# Fitting a helical minibinder to a PTS EIIA domain

The chemical problem at this site is how to cover exposed hydrophobic side chains while accommodating the carboxylates and backbone groups that lie among them. The target is a PTS EIIA type-4 domain-containing protein from Atopobiaceae, and the site runs across its helices and onto a C-terminal tail with an acidic end. The binder is a three-helix protein of 79 residues.

Target sequence: MMKLLLVSHGDLAAGMASVLSNFFGMREVSSACVSIERGAQGLAEDVSAFFDACGDEQVVICSDLMGGSANQTVMPWLERENTVLVAGMNLPLLLQLAMVTGDVTLDEVRGMVEEARQGVVVMNDLTFEMGDDDE

Starting binder: MSMAEKLERVLRRFVREHRPSRETALILHGLAFTAFILRKNIEPFANYVENMLRVSDLSPRTQRLVRELAERLIEAIRQ

This is the structural model for those sequences.
Amino acid sequence: MMKLLLVSHGDLAAGMASVLSNFFGMREVSSACVSIERGAQGLAEDVSAFFDACGDEQVVICSDLMGGSANQTVMPWLERENTVLVAGMNLPLLLQLAMVTGDVTLDEVRGMVEEARQGVVVMNDLTFEMGDDDE
Amino acid sequence: MSMAEKLERVLRRFVREHRPSRETALILHGLAFTAFILRKNIEPFANYVENMLRVSDLSPRTQRLVRELAERLIEAIRQ
């Protein structure tokens, strides 16, 4: 079963994990962060411990800012087999990943990312068409 | 017809039928998107709808419309 790990600057990943469980009733998702107190080294230690507990299971890591300290800290894990890293996570992406009951392919992750991007919307631009009744 | 097109049609007909305020229509649009994201396992969607309504300060009419559209979206996803 694929394991999902969220990493971020500060409490962002933990907050997203709590929404998945508390509002959507999904299973607990692992999270870790770069904090001011422990820096990137603290995240590196937490991530190493996470992977030590994983056997050959697939892991999908989701980070916040691409190239930021959380993302940088987990980039070396791209060398591990069965590991996928996605930067720029949002709740629509995490909802799709948290529903997975087996493994995912890269093509499936790419599709999830395409759909998740649609969840970042300038709401001022949204309109509804009226009168198209017979499709 | 793709699922995205199917849910968009459900939303358009619902909005035309009920003529909600702009604010309510935006909420309903977001609801349809969330259902689409969860289409492959729609069970968490009902949990979310009830939790969102519990914490929101929405009019009774808007709450009813949210629940009604949620039901129609679930039906459309399940066929």
């Amino acid at each position: 079963m694929m394991k999902l790990l969220l990493v971020s600057h500060g409490d962002l990943a933990a907050g997203m994990a709590s929404v998945l469980s508390n509002f959507f009733g999904m299973r607990e998702v692992s999270s870790a962060c770069v904090s001011i107190e422990r820096g990137a080294q603290g995240l590196a230690e937490d991530v190493s411990a996470f992977f030590d507990a994983c056997g050959d299971e697939q892991v999908v890591i989701c980070s916040d800012l691409m190239g930021g300290s959380a993302n940088q800290t987990v980039m070396p894990w791209l060398e591990r087999e069965n590991t996928v890293l996605v930067a720029g996570m949002n709740l629509p992406l995490l909802l799709q990943l948290a529903m997975v009951t087996g493994d995912v392919t890269l093509d499936e992750v790419r599709g999830m990312v395409e759909e998740a991007r649609q969840g970042v919307v300038v709401m001022n631009d949204l309109t509804f068409e009226m009168g198209d009744d017979d499709e | 017809m793709s699922m995205a097109e199917k849910l968009e049609r459900v939303l358009r007909r619902f909005v035309r039928e009920h003529r909600p305020s702009r604010e309510t229509a935006l909420i309903l649009h977001g609801l349809a998107f969330t259902a689409f994201i969860l289409r492959k396992n729609i069970e968490p969607f009902a949990n979310y709808v009830e939790n969102m309504l519990r914490v929101s300060d929405l009019s009774p009419r808007t709450q009813r419309l949210v629940r009604e559209l949620a039901e129609r979206l679930i039906e459309a996803i399940r066929q």

All structures here are computed models, and the effects on binding are estimates that no experiment has tested.

Binder helix 2 runs through the middle of the interface, setting Phe33 and Ile37 against target Pro92 and its surroundings. Helix 1 meets the target's tail, and helix 3 lies over target Phe23 and Phe24. Each mutant is made from, and compared with, the baseline, meaning the best design so far.

## Helix 2 and its flanks

The mutant L26V/L38Y/Y48M is predicted to bind far worse. In the baseline, binder Leu26 rests on target Met123 and Leu126, Leu38 sits among target Phe24, Leu95 and Met99, and Tyr48 covers target Phe24. The mutant cannot be placed reliably on the target, so there are no new contacts to read and no single substitution to blame.

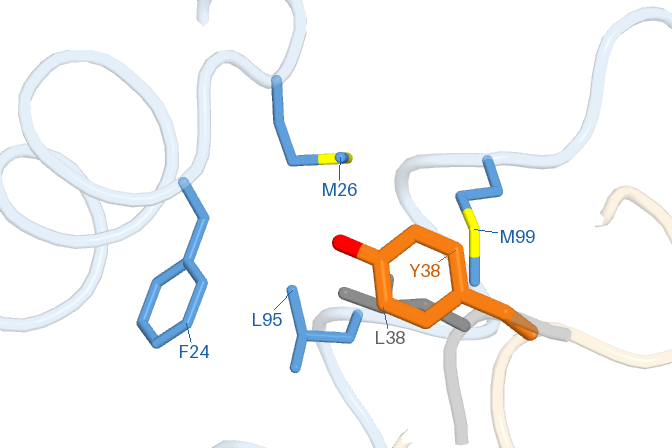
Binder L38Y beside target Phe24, Met26, Leu95 and Met99, with the old side chain gray, the new one orange and target residues blue. Only one of the repeated predictions is pictured each time, with dashes for its possible hydrogen bonds; the text goes by what most predictions agree on, which may be fewer bonds.

L38F alone comes out behind in the prediction, again without a trustworthy pose. Phenylalanine keeps the position hydrophobic, so I suspect shape: a rigid ring may need more room than target Phe24, Leu95 and Met99 leave at the end of helix 2.

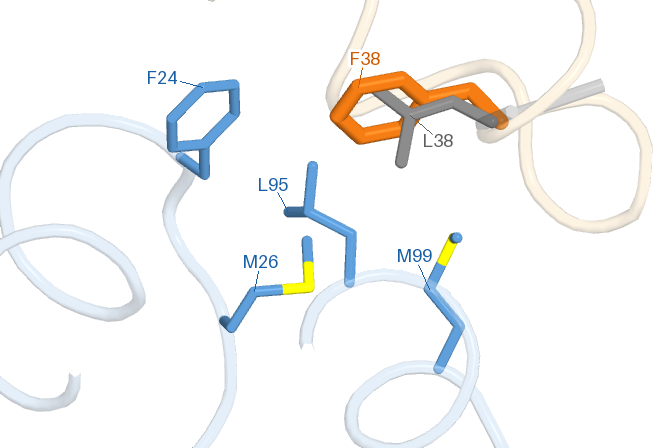
Binder L38F with target Phe24, Met26, Leu95 and Met99.

With R13F/A25E/F33L, predicted binding is far weaker. Binder Arg13 only grazes the acidic tail, but Ala25 lies against target Phe128, and Phe33 against target Pro92, Gln118 and Gly119. A carboxylate beside Phe128 could be costly, as could losing the ring at 33, though no dependable complex emerges to test either idea.

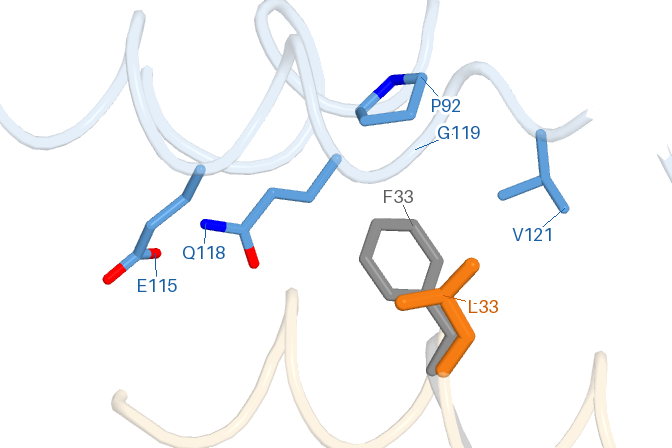
Binder F33L with target Pro92, Glu115, Gln118, Gly119 and Val121.

R13Q is level with the baseline by the score. The glutamine on helix 1 gives up arginine's glancing contact with target Asp133 and Glu135, while target Asp134 gains a hydrogen bond from the backbone of binder Ser21 and a salt bridge with binder Arg61. The tail seems able to exchange polar partners at little cost.

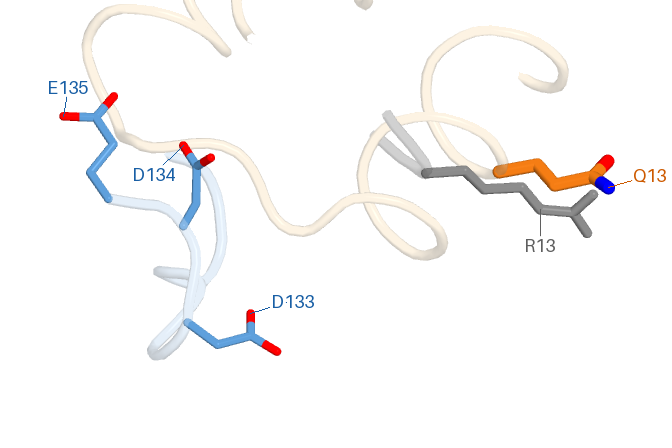
Binder R13Q near target Asp133, Asp134 and Glu135.

H29Q also leaves predicted binding about the same. Histidine and glutamine both lie against target Phe128 from helix 2, which suggests that this contact does not require an imidazole ring.

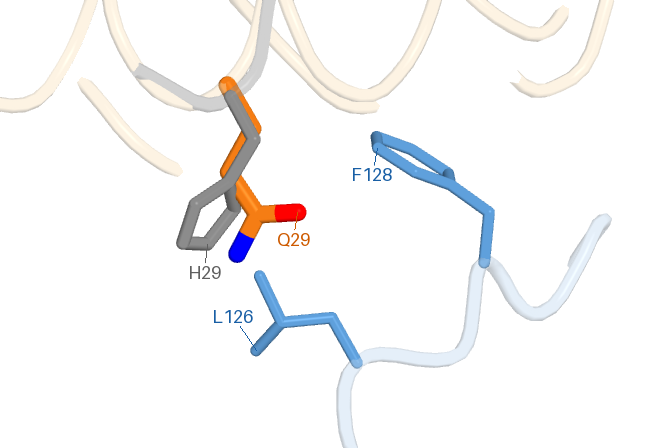
Binder H29Q with target Leu126 and Phe128.

L26F is predicted to bind worse. The phenylalanine retains leucine's contacts with target Met123 and Leu126 and also reaches Phe128. Touching more of the target need not mean fitting it better, and a flat ring may match this surface less well than a branched aliphatic chain.

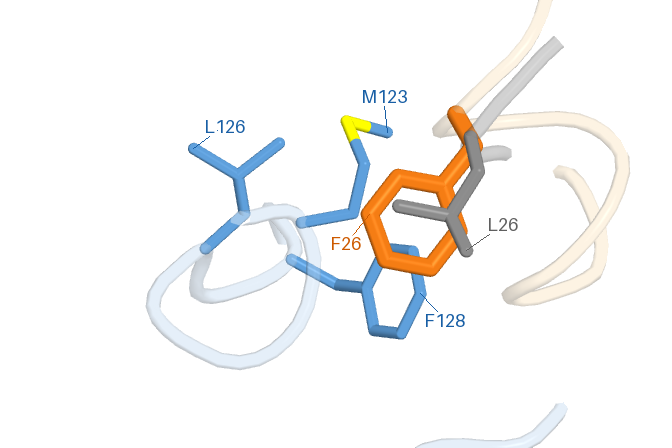
Binder L26F with target Met123, Leu126 and Phe128.

## Helix 3 and the target's phenylalanine pair

N47Q makes no appreciable difference to the prediction. Binder Asn47 only brushes target Phe23 and Phe24, and the longer amide, although it also approaches Gly25, remains just as loosely engaged.

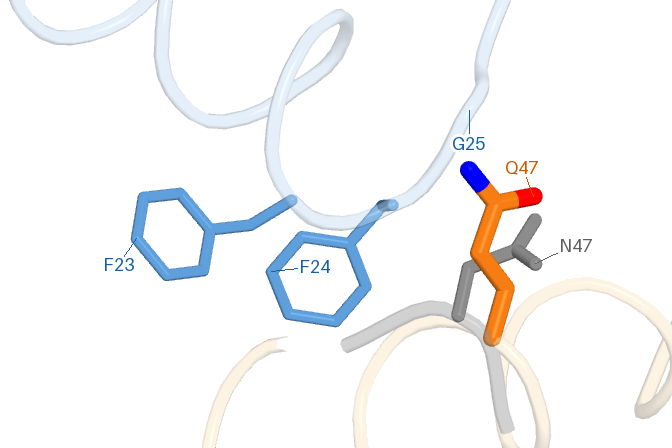
Binder N47Q near target Phe23, Phe24 and Gly25.

F33V/P44F/Y48I is far inferior by the score. It removes the binder rings that cover target Pro92 and Phe24, and puts a bulky one where the compact Pro44 meets target Phe24 and Met26. Lost packing and crowding are both plausible, but the mutant has no reliable placement and the effects cannot be separated.

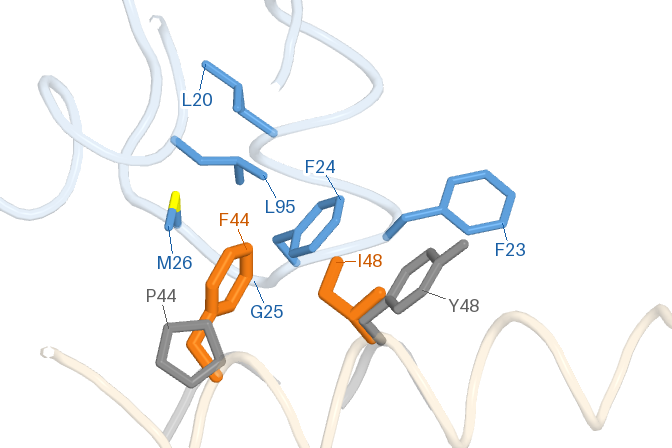
Binder P44F and Y48I, laid onto the earlier design's pose, with target Phe23, Phe24, Met26 and their neighbors.

## The Pro92 patch and the acidic tail

R12L/H29T/I37S comes out behind in the prediction. Leu12 cannot form the salt bridge that binder Arg12 makes with target Glu135, while Thr29 still meets target Phe128. Binder Ile37 spans target Pro92, Leu95, Gln96 and Glu115, but serine reaches only Leu95. New hydrogen bonds from binder Ser21 and Thr24 to target Asp134 apparently do not compensate. The lost nonpolar packing is my leading suspect, though it is not isolated here.

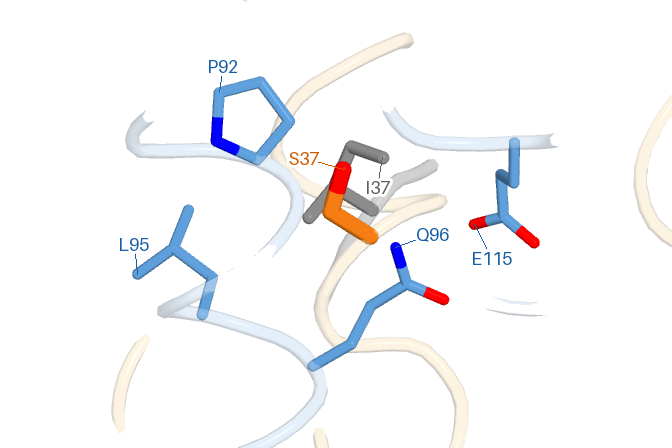
Binder I37S with target Pro92, Leu95, Gln96 and Glu115.

For L11A/R13S/F33L, predicted binding is weaker. Binder Ala11 no longer reaches target Phe128, and Ser13 has no lasting contact. Leu33 loses the ring's hold on target Pro92, Gln118 and Gly119 and merely skims Val121, while binder Ile37 slips off target Glu115. The tail finds other partners, with target Glu129 meeting binder Arg16 and target Gly131 bonding to the backbone of binder Arg19 and Pro20, but these seem poor substitutes for the hydrophobic contacts.

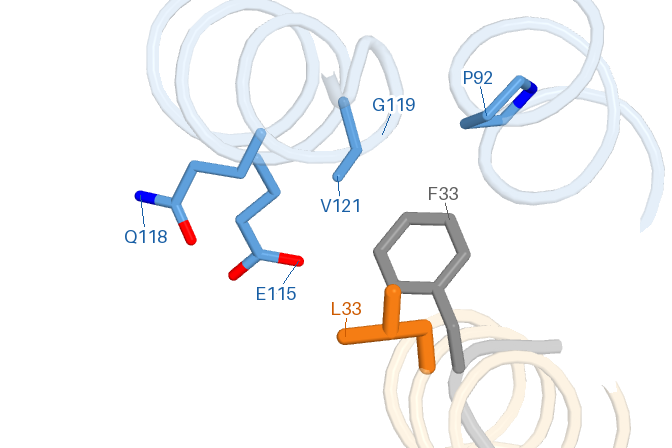
Binder F33L among target Pro92, Glu115, Gln118, Gly119 and Val121.

R9L is predicted to bind about as well as the baseline. The contact between binder Arg9 and target Glu135 disappears, as does that between binder Pro44 and target Phe24. Glu135 is the target's last residue and probably mobile, which may be why touching it is worth little.

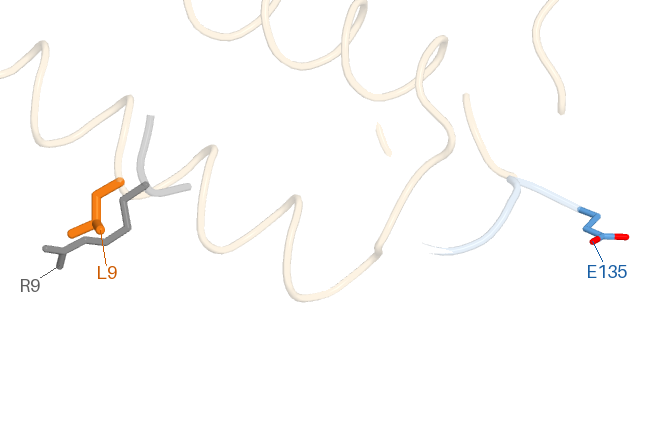
Binder R9L near target Glu135.

R16A/F33Q/I37V is inferior by the score. Binder Arg16 lies against target Asp133, whereas alanine only grazes Glu129. Gln33 leaves the Pro92 patch for a marginal contact with target Val121, and Val37 keeps target Pro92 and Leu95 but loses Gln96 and Glu115. Binder Pro20 and Ser21 gain hydrogen bonds to target Gly131 and Asp134, respectively, yet tail contacts again seem unable to offset thinner central packing. The starting design is still the baseline.

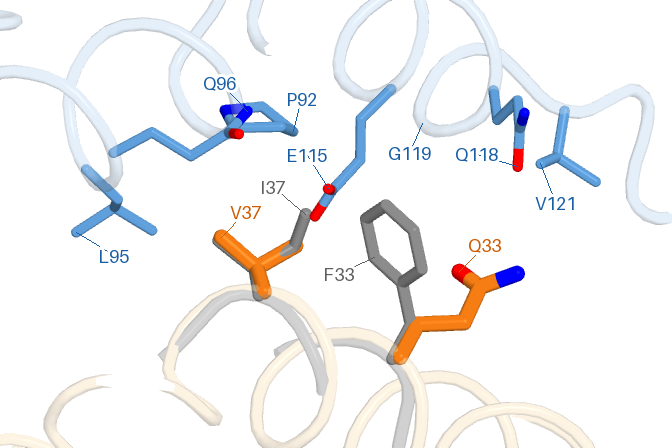
Binder I37V and F33Q with target Pro92, Leu95, Gln96, Glu115, Gln118, Gly119 and Val121.

## The surfaces around target Phe128 and Met99

L11F is predicted to bind better and becomes the baseline. From helix 1, both leucine and phenylalanine contact target Phe128, which binder Ala25 and His29 also flank. Since the partner is unchanged, the gain probably lies in the quality of the contact, with one aromatic ring covering another more fully than leucine can.

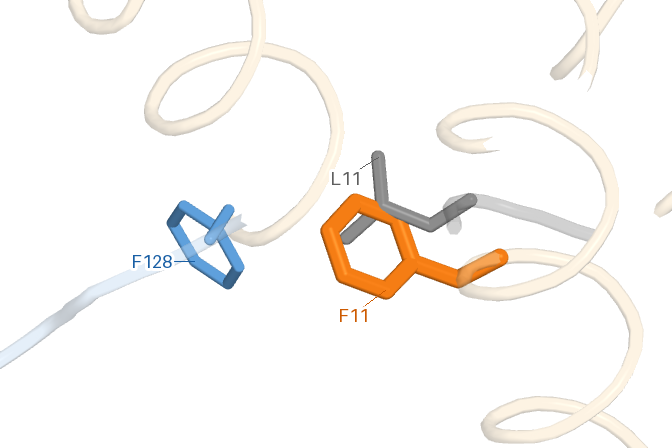
Binder L11F with target Phe128.

Adding L38A makes predicted binding stronger, and it is carried forward with L11F. Alanine keeps only target Met99, giving up leucine's contacts with Phe24 and Leu95. Elsewhere, however, binder Asn47 now hydrogen-bonds to the backbone of target Phe24, binder Tyr48 reaches target Phe23, and binder Val15 meets target Met130. I infer that leucine acts as a spacer whose removal lets helix 3 settle onto the target. That would also fit the poor results with phenylalanine and, in combination, tyrosine at this position.

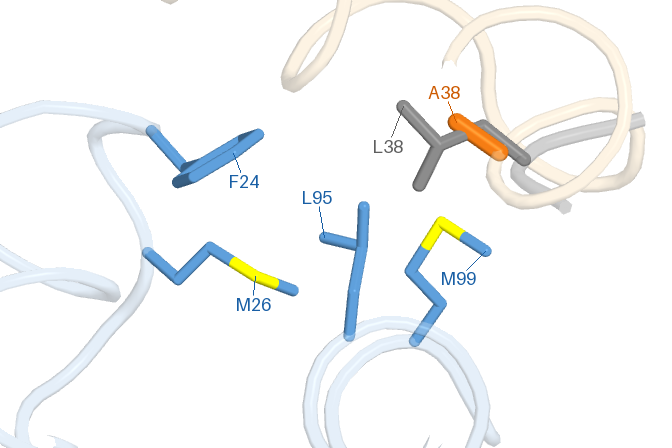
Binder L38A with target Phe24, Met26, Leu95 and Met99.

M52L comes out even with this baseline in the prediction and is not kept. Neither side chain at this helix 3 position engages the target steadily. Binder Tyr48 loses its contact with target Phe23, so that contact alone is unlikely to explain the benefit of L38A.

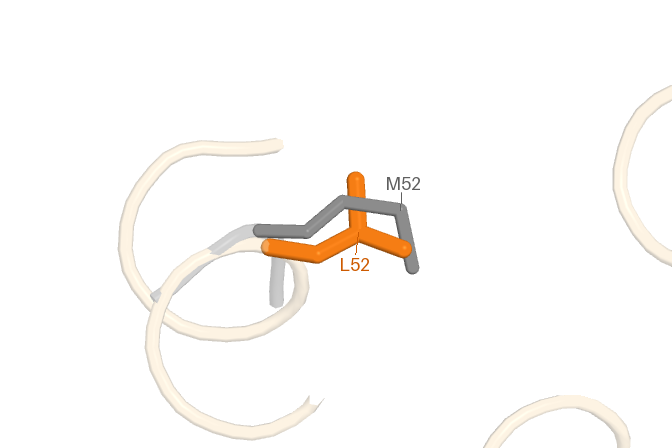
Binder M52L, with no target residue close enough to be drawn.

L26Y is predicted to bind worse. Tyrosine touches target Met123, Leu126 and Phe128, just as leucine does in this baseline, but binder Arg22 loses its hydrogen bond to the backbone of target Leu126, and binder Val15 parts from target Met130. Both aromatic replacements at 26 thus fall behind on their own, perhaps because a ring disturbs how the tail lies along the binder.

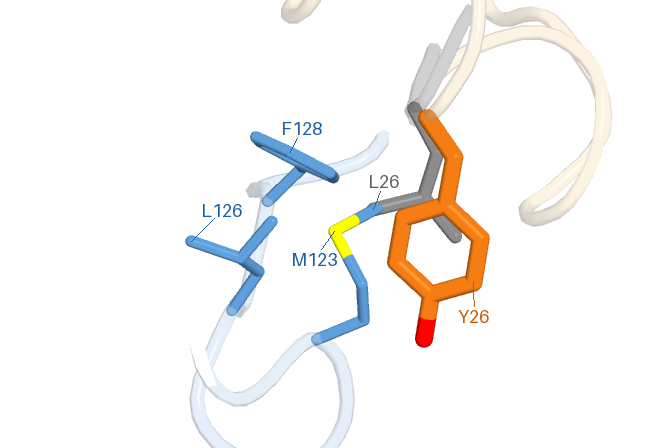
Binder L26Y with target Met123, Leu126 and Phe128.

## Polar edges and the binder's outer surface

With A25T/N41T/N51V, predicted binding is weaker. Binder Thr25 still meets target Phe128, but in the loop after helix 2, Thr41 scarcely reaches target Met99, on which asparagine rests. Val51 stays against target Phe23 yet lacks the amide that hydrogen-bonds to its backbone. Binder Asn47 switches its bond from the backbone of target Phe24 to that of Phe23, and binder Val15 loses target Met130. Losing the Asn51 bond is a plausible cost, though any of the substitutions may contribute.

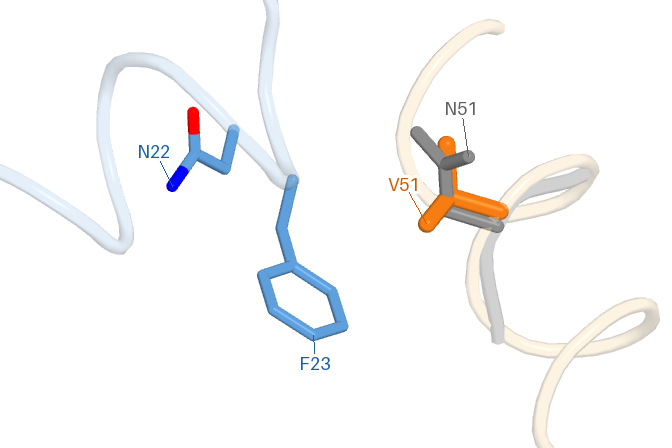
Binder N51V with target Asn22 and Phe23.

M1P/E23Q/A46R comes out ahead in the prediction, and all three substitutions join the baseline. These binder positions lie at the N terminus, on helix 2 and on helix 3, and none has a steady target contact before or after, so the contacts do not explain the gain. A more positive binder might suit this acidic target, but that is conjecture.

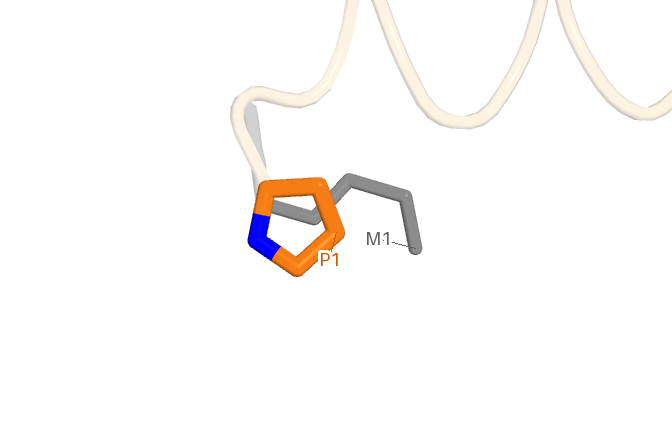
Binder M1P, with no target residue near enough to be shown.

F11Q/F36Q/N47W is inferior by the score and is set aside. Binder Gln11 retains only a faint contact with target Phe128. Gln36 hydrogen-bonds to target Glu115 in place of phenylalanine's packing. Trp47 spreads over target Phe23, Phe24 and Gly25 but forfeits asparagine's bond to the Phe24 backbone. A cost at position 11 would agree with the L11F result, although the blame cannot be apportioned.

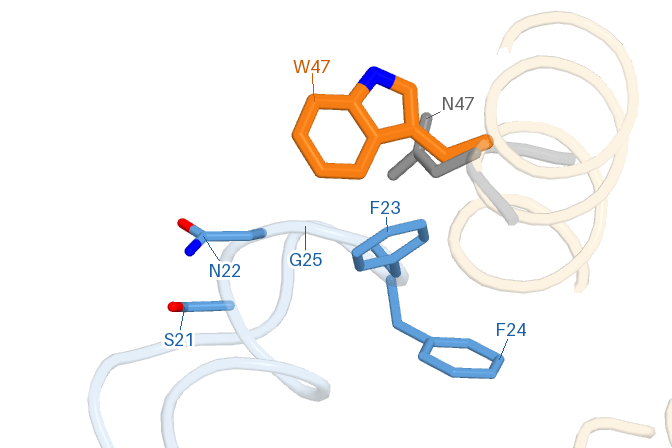
Binder N47W with target Ser21, Asn22, Phe23, Phe24 and Gly25.

## The interface as a whole

The best design is M1P/L11F/E23Q/L38A/A46R. It is predicted to bind far better than the starting binder, and its interface is modeled with confidence.

Final binder: PSMAEKLERVFRRFVREHRPSRQTALILHGLAFTAFIARKNIEPFRNYVENMLRVSDLSPRTQRLVRELAERLIEAIRQ

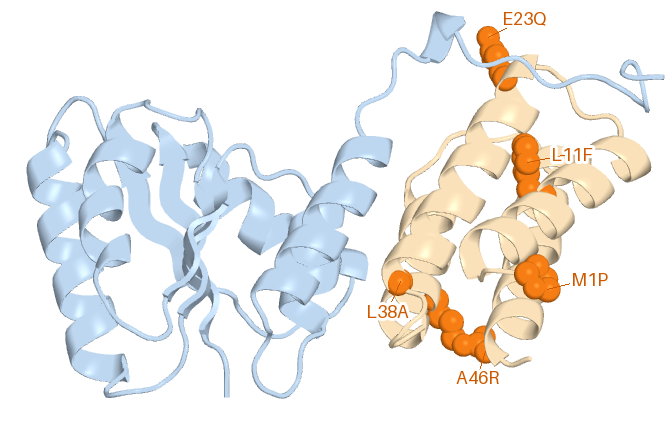
The whole final complex, with the target pale blue, the binder pale orange and the side chains that differ from the start as orange spheres.

The predictions favor a well-filled hydrophobic center, with binder Phe33 over target Pro92, Gln118 and Gly119, and binder Ile37 across target Pro92, Leu95, Gln96 and Glu115. Every mutant with a smaller or more polar residue at either position falls behind, although each carries other substitutions too. Alongside, binder Phe36 lies against target Glu115 and binder Arg39 forms a salt bridge with it, contacts whose separate worth is untested.

Around target Phe128, the favored arrangement is phenylalanine at binder position 11 and leucine at 26, with Ala25 alongside and either histidine or glutamine at 29. Near target Met99, the preference is for a small residue, alanine, at binder position 38. In the best model, binder Pro44 and Tyr48 cover the target's Phe23 and Phe24 region, the amides of binder Asn47 and Asn51 bond to its backbone, and binder Arg22 holds the backbone of target Leu126.

The predictions argue against aromatic rings at binder positions 26 and 38 and, less directly, against trading the backbone-binding amides for hydrophobic groups. They show little reward for contacts with the acidic tip of the tail. What they favor is nonpolar side chains sized to each patch of the target, edged by polar ones that can reach its backbone.